Substitutions in a nanobody modelled against a Streptococcus iniae tetratricopeptide repeat protein

Target, the tetratricopeptide repeat protein from Streptococcus iniae: MTDKIDAAWNLFFQGKNDEAEALIADSFQFEKCQDFSFLNLMTYLYLGREDFDSALQVMKRYLELAAQQSDLEQQHIGLHQTAMVYRDMGEFAKALGFIQKEKEIIESYFSDDALKKSVNNYEQGYLRLKLGDSESAFPFMVQSLEQALKTEDLIAQACSYRGLGELYLAQKNKGQAKNHFLKALSLFEASGDSLGENDIHGFLKQC

Starting nanobody, numbered sequentially along its chain: QVQLQESGGGLVQPGGSLRLSCAASGTRSLSNKVGWYRQAPGKERELVASILGIFFRYYAESVEGRFTISRDNVKNTLYLQMNSLKPEDTAMYYCRDFDTGSWGQGTQVTVSS

Predicted complex (target, then binder):
Amino acid sequence: MTDKIDAAWNLFFQGKNDEAEALIADSFQFEKCQDFSFLNLMTYLYLGREDFDSALQVMKRYLELAAQQSDLEQQHIGLHQTAMVYRDMGEFAKALGFIQKEKEIIESYFSDDALKKSVNNYEQGYLRLKLGDSESAFPFMVQSLEQALKTEDLIAQACSYRGLGELYLAQKNKGQAKNHFLKALSLFEASGDSLGENDIHGFLKQC
Amino acid sequence: QVQLQESGGGLVQPGGSLRLSCAASGTRSLSNKVGWYRQAPGKERELVASILGIFFRYYAESVEGRFTISRDNVKNTLYLQMNSLKPEDTAMYYCRDFDTGSWGQGTQVTVSS
């Protein structure tokens, strides 16, 4: 069992999702699964197929397991990942609800973790922007950047700058949007994130 | 293309610790999908630990609780902190960037009685 899980993760990291699924598909029942690593793998594999209903069922088990173990680290991760499934579905209001629940755990039990705070605030800003409320999104995206700048995580910094650029663009402030997009681009280039670089090039055309 | 260079291997007694480094160079930095493999004599390479994005860390069961993967994006370096080393951890250790498919040349870790 564990050897299959480790082998399936190796296949997943190589982008061989069909092979990873085949290796584990007939050997588990995730309603009683006690292994967060396996539940995570299944979630990523279902998301890759856009099988959101199955991903949500796996995340329900993930959250049940985290609660059963009183594992606060896994509880906030499970809430975050569930929000990301809803975000991928375009269910932005539901995603925001889960991100707000995650915030409660982070502020109560991980208040000194700048990276956790940055990522949570980024998603709160991004989701509010997707819901059409760029003004309410700004404080969250500013906080995301402030927290990211306390870290050495260039991708988190780049994402926060990109988020601010998108917010300024939504408010038709092309000058500030361009400034923030150029900072994000520099950070995505420095971190080797080619998908982030491509996003920024697309946004810069709107400036 | 990214070029990867491992270092920090060596000879250590059981129960000891080592910290491996993987410096990335060339025209690109390490991606958000990176990891460590190892290959013991006569065995296949196996994935030991990996990073996916900001939060997620994977560890093989054989090293869970003993090894810690981390990275320093400013130095463009991936790390593997190996504690409570056992003879079965003896292997050549390689870092890999999964997005580019790049491998390092490896660094030998020997845990001898």

All structures and effects on binding described here were computed, and none was measured.

Mutant 1. F56Y/Y59F altered the nanobody's CDR2, where Phe56 rested against target Trp9 and Asn40, and Tyr59 only grazed target Asp6. The mutant scored below the starting sequence, which remained the working design. No reliable binding pose emerged. A hydroxyl may have been awkward at position 56, but the two substitutions could not be judged separately.

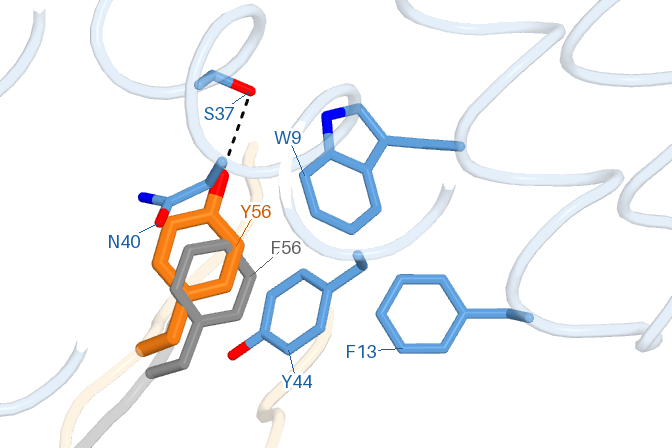
F56Y near target Trp9, Asn40 and Tyr44, with the old side chain gray, the new one orange and target residues blue. In every panel, a dashed line is a polar contact in that particular model; only those that persist from model to model count as bonds in the text.

Mutant 2. K33Y replaced a CDR1 lysine that lay against target Phe13. The modelled interface deteriorated sharply. The nanobody could not be placed with confidence, perhaps because a rigid ring did not fit where the flexible lysine had.

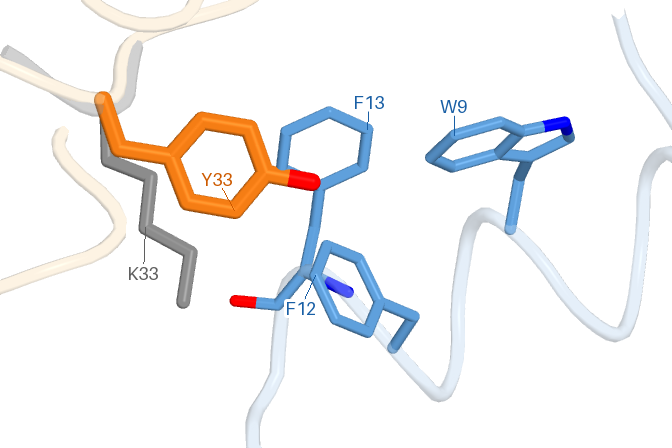
K33Y, laid onto the earlier design's pose, beside target Trp9, Phe12 and Phe13.

Mutant 3. S50M lengthened a small CDR2 residue that also touched target Phe13. The modelled interaction became much weaker, with no dependable pose. Methionine often packs well against aromatic rings, but here it probably lacked room.

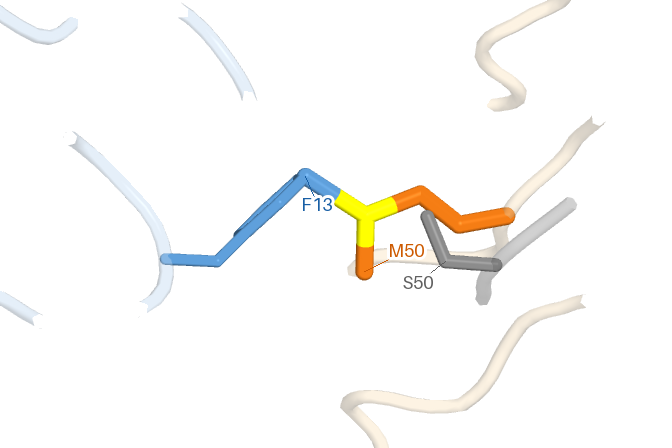
S50M next to target Phe13.

Mutant 4. Y58I changed a CDR2 tyrosine that hydrogen-bonded to target Asp6 and packed against Asp6, Trp9 and Phe13. This mutant scored far below the working design, and its placement was uncertain. Isoleucine offers neither a hydroxyl nor a broad ring, and either loss could have mattered.

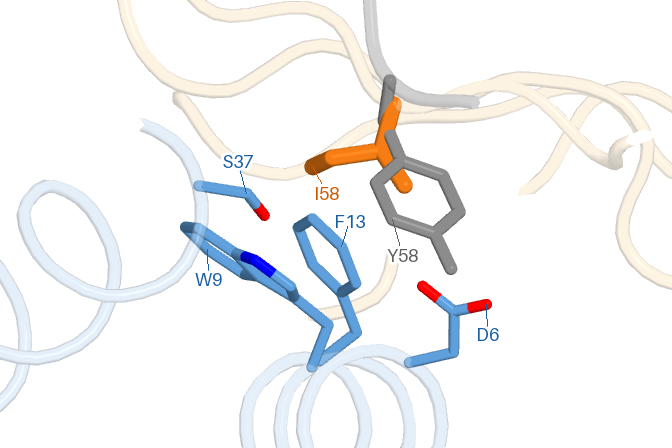
Y58I with target Asp6, Trp9 and Phe13.

Mutant 5. F98T removed a CDR3 ring that leaned on target Phe13. The modelled interface deteriorated badly, leaving no trustworthy pose. Small, polar threonine was presumably a poor stand-in for one aromatic ring packing on another.

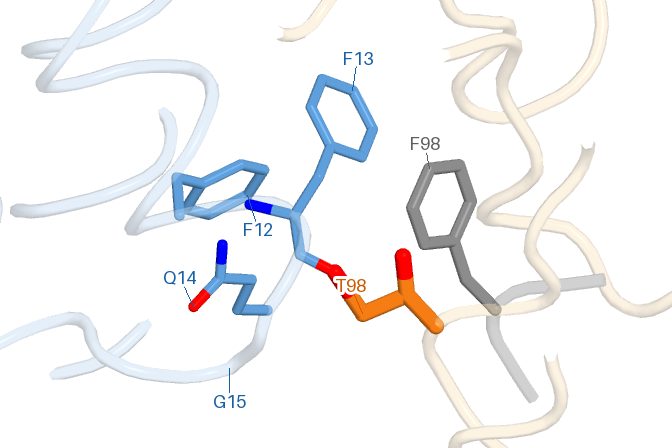
F98T near target Phe12, Phe13 and Gln14.

Mutant 6. R28T/I54P changed CDR1 Arg28, which brushed target Gly192, Ser194 and Glu197, and CDR2 Ile54, which packed against target Leu115, Val119 and Ala156. The mutant scored about level with the working design and was not adopted. Thr28 made no lasting contact, and Pro54 kept only Val119. The contacts did not explain why this reduced packing cost so little.

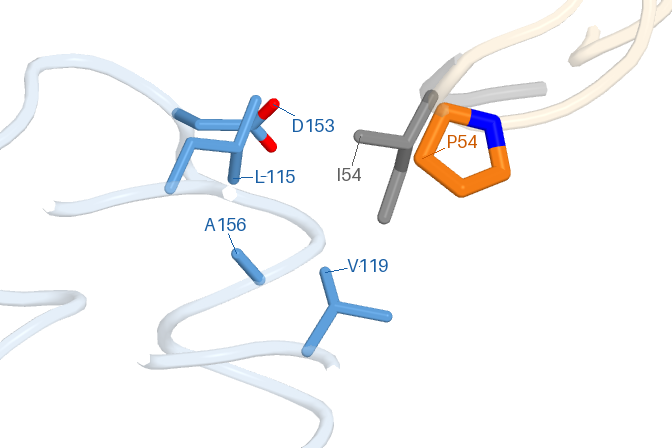
I54P among target Leu115, Val119 and Ala156.

Mutant 7. V34A trimmed a CDR1 residue that had no stable contact with the target. The modelled interface improved, and this became the working design. Ala34 made no stable contact either, but nanobody Arg71 gained a hydrogen bond to the backbone of target Ser191, while nanobody Val74 left target Glu152. The benefit was probably indirect, through a shift in how the nanobody sat.

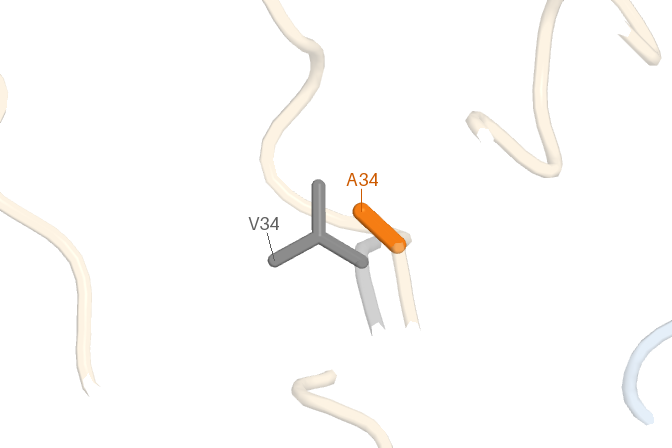
V34A, with no target residue close enough to be drawn.

Mutant 8. I54V shortened the CDR2 isoleucine, which now touched target Leu115 and Val119. The modelled interaction got weaker. Val54 reached only Leu115, although nanobody Val74 regained target Glu152. Losing a methyl group apparently left the side chain too short to span this hydrophobic patch.

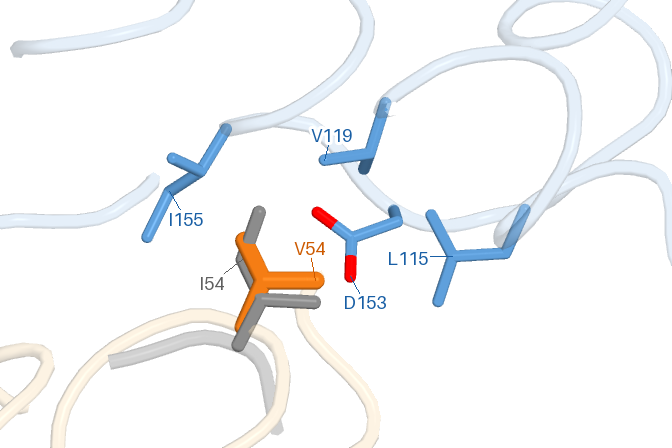
I54V beside target Leu115 and Val119.

Mutant 9. I54P, this time without R28T and with Ala34 present, again replaced the isoleucine touching target Leu115 and Val119. It scored below the working design. Pro54 held only Val119, and new contacts from nanobody Asn73 and Val74 to target Asp153 and Glu152, respectively, did not compensate. Reduced coverage of the patch was a plausible cause, though the level result of mutant 6 suggested that the cost depended on the surrounding sequence.

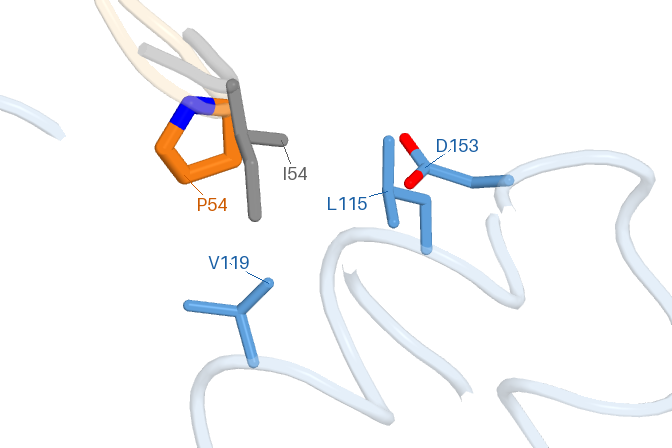
I54P near target Leu115, Val119 and Asp153.

Mutant 10. S50F/D99E changed CDR2 Ser50, which touched target Phe13, and CDR3 Asp99, which had no persistent target contact. The modelled interaction was far weaker, and no convincing pose was found. Crowding at position 50 would agree with the methionine result, although a contribution from Glu99 could not be excluded.

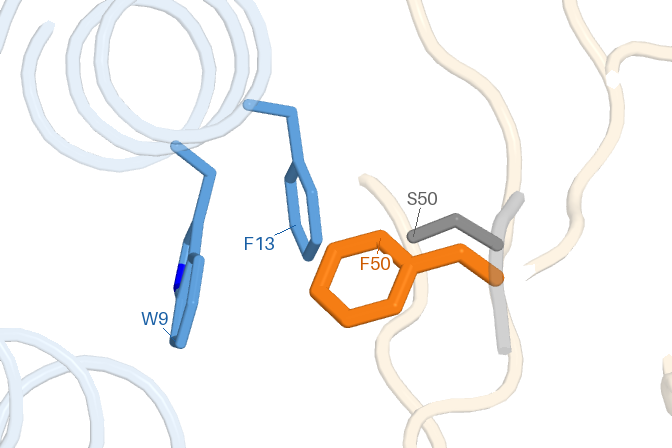
S50F with target Trp9 and Phe13.

Mutant 11. F56W enlarged the CDR2 ring lying against target Trp9 and Asn40. The mutant scored far below the working design and had no well-defined pose. The indole may have been too large for a site that accommodated phenylalanine.

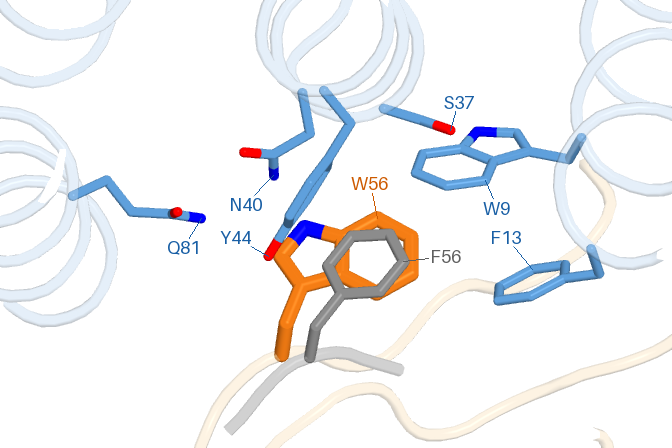
F56W near target Trp9, Asn40 and Tyr44.

Mutant 12. S29I replaced a CDR1 serine that hydrogen-bonded to the backbone of target Glu189 and Ala190 and touched Ser191. The modelled interface deteriorated. Ile29 packed against Ala190 and Ser191 but made neither hydrogen bond. A branched hydrophobic group probably suited this stretch of polar backbone less well than a small residue did.

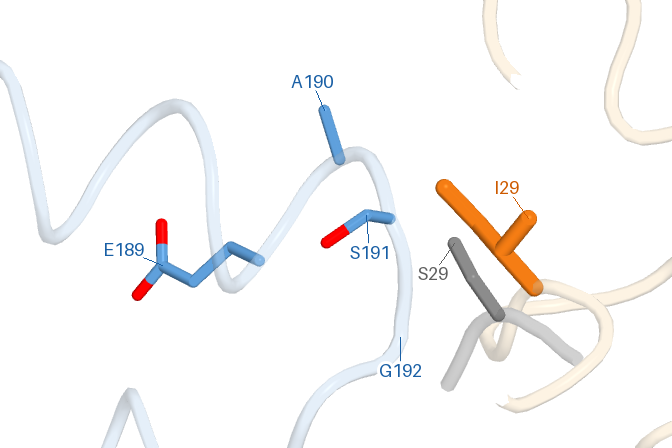
S29I alongside target Glu189, Ala190 and Ser191.

Mutant 13. K33D reversed the charge of the CDR1 lysine resting on target Phe13. The modelled interaction weakened greatly, and the nanobody's position became uncertain. Since tyrosine had also fared poorly, the site may have needed lysine's long, flexible chain, its positive charge, or both.

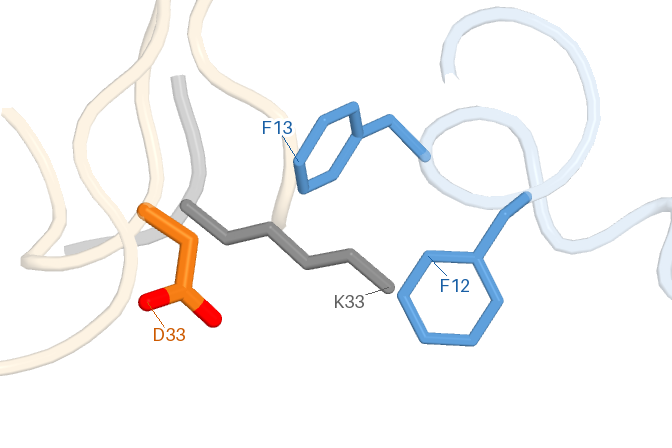
K33D beside target Phe12 and Phe13.

Mutant 14. I54W put a large aromatic residue in place of the CDR2 isoleucine touching target Leu115 and Val119. The modelled interaction got stronger, and Trp54 joined Ala34 in the working design. The indole kept both contacts and added target Ile155 and Ala156, so fuller coverage of the hydrophobic patch was the likely reason. Elsewhere, nanobody Phe55 gained target Ile77, and nanobody Ser29 shifted from target Ala190 toward Ser191 and Gly192. Nanobody Arg71 lost its hydrogen bond to target Ser191, and nanobody Asn73 left target Leu154.

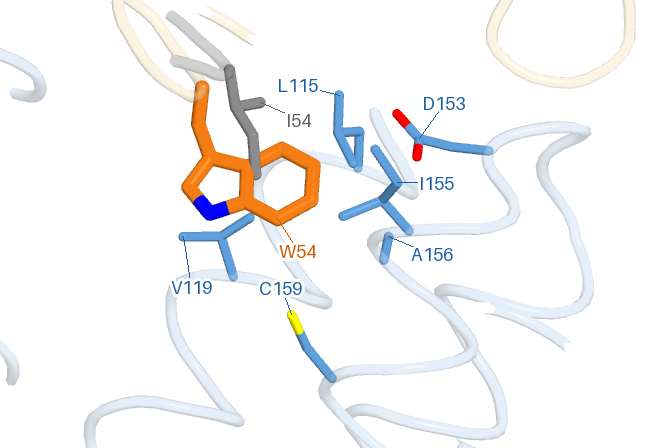
I54W among target Leu115, Val119, Ile155 and Ala156.

Mutant 15. Y58T exchanged the CDR2 tyrosine that hydrogen-bonded to target Asp6 and contacted Trp9 and Phe13. The modelled interface deteriorated severely. Thr58 retained only Trp9. Nanobody Lys33 also lost target Phe13, nanobody Glu61 lost a backbone hydrogen bond to target Asp6, and nanobody Ser29 stopped packing against target Gly192. A hydroxyl on a short side chain evidently could not replace tyrosine's reach and ring surface.

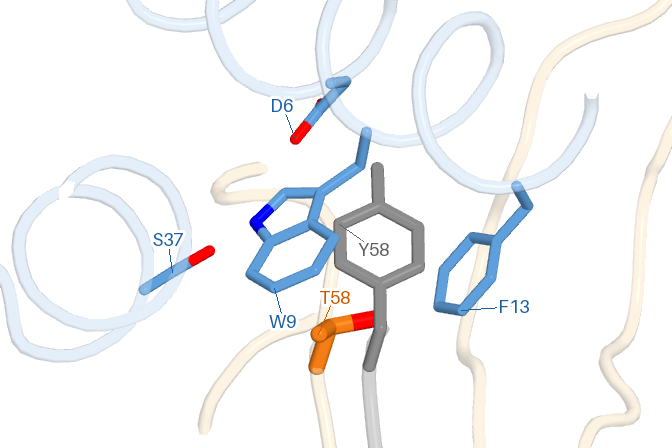
Y58T with target Asp6, Trp9 and Phe13.

Mutant 16. F56L/Y59E changed CDR2 Phe56, against target Trp9 and Asn40, and Tyr59, in marginal contact with target Asp6. The pair scored far below the working design. Leu56 touched target Tyr44 instead of the former partners, Glu59 made no steady contact, and nanobody Tyr58 lost target Phe13. Lost aromatic packing may have been responsible, as may an extra negative charge near Asp6.

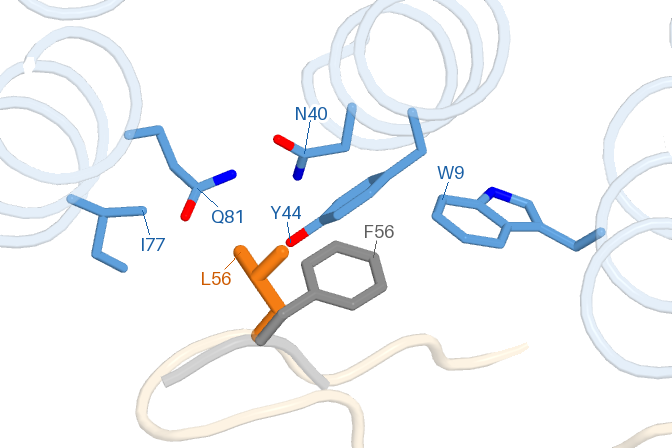
F56L near target Trp9, Asn40 and Tyr44.

Mutant 17. S29G/F55Y changed CDR1 Ser29, then hydrogen-bonded to the backbone of target Ser191 and Gly192, and CDR2 Phe55, which packed against target His76, Ile77, His80, Lys116 and Val119. The modelled interface improved, and both substitutions were kept. Gly29 only skimmed the serine's former partners, Tyr55 kept all the ring's contacts except Lys116, and nanobody Arg28 lost a hydrogen bond to target Ser194. These losses did not explain the gain. Tyrosine may have suited the partly polar site, or glycine may have relaxed CDR1, but neither was tried alone.

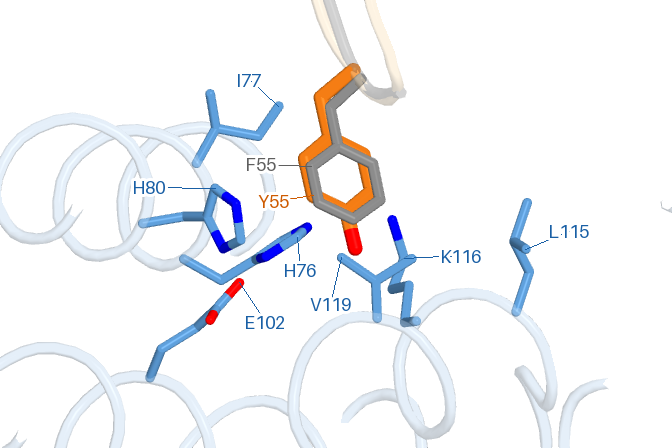
F55Y among target His76, Ile77, His80, Lys116 and Val119.

The best design carried S29G/V34A/I54W/F55Y and scored far above the start, with moderate confidence in its predicted interface.

Final nanobody: QVQLQESGGGLVQPGGSLRLSCAASGTRGLSNKAGWYRQAPGKERELVASILGWYFRYYAESVEGRFTISRDNVKNTLYLQMNSLKPEDTAMYYCRDFDTGSWGQGTQVTVSS

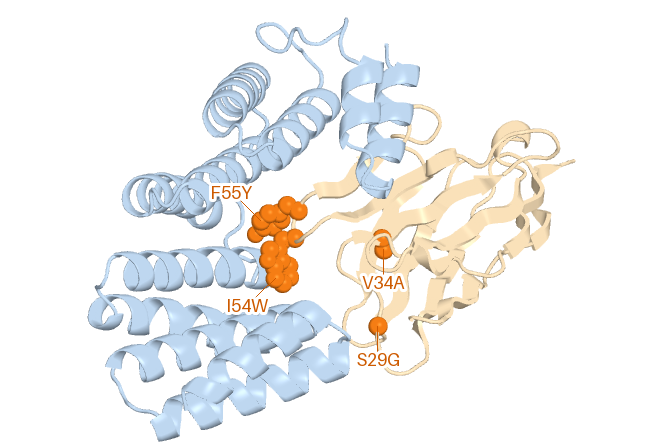
The final complex, with the target pale blue, the nanobody pale orange and the side chains that differ from the start as orange spheres.

The predictions favored preserving the fit around target Asp6, Trp9 and Phe13. On the nanobody, that meant lysine at 33, a small serine at 50, phenylalanine at 56 and 98, and tyrosine at 58 to pack against Trp9 and hydrogen-bond to Asp6. Nanobody Tyr37, Leu47 and Leu52 also contacted this region, but were never varied.

At the target's hydrophobic patch of Leu115, Val119, Ile155 and Ala156, the predictions favored a large tryptophan at nanobody position 54. Beside it, an aromatic ring at 55 lay against target His76, Ile77 and His80, and tyrosine there did well when paired with glycine at 29. Alanine was preferred to valine at 34, apparently for indirect reasons. The changes to avoid, by these predictions, were added bulk at 29, 50 or 56, tyrosine or aspartate at 33, shorter side chains at 54, and loss of the rings at 58 and 98.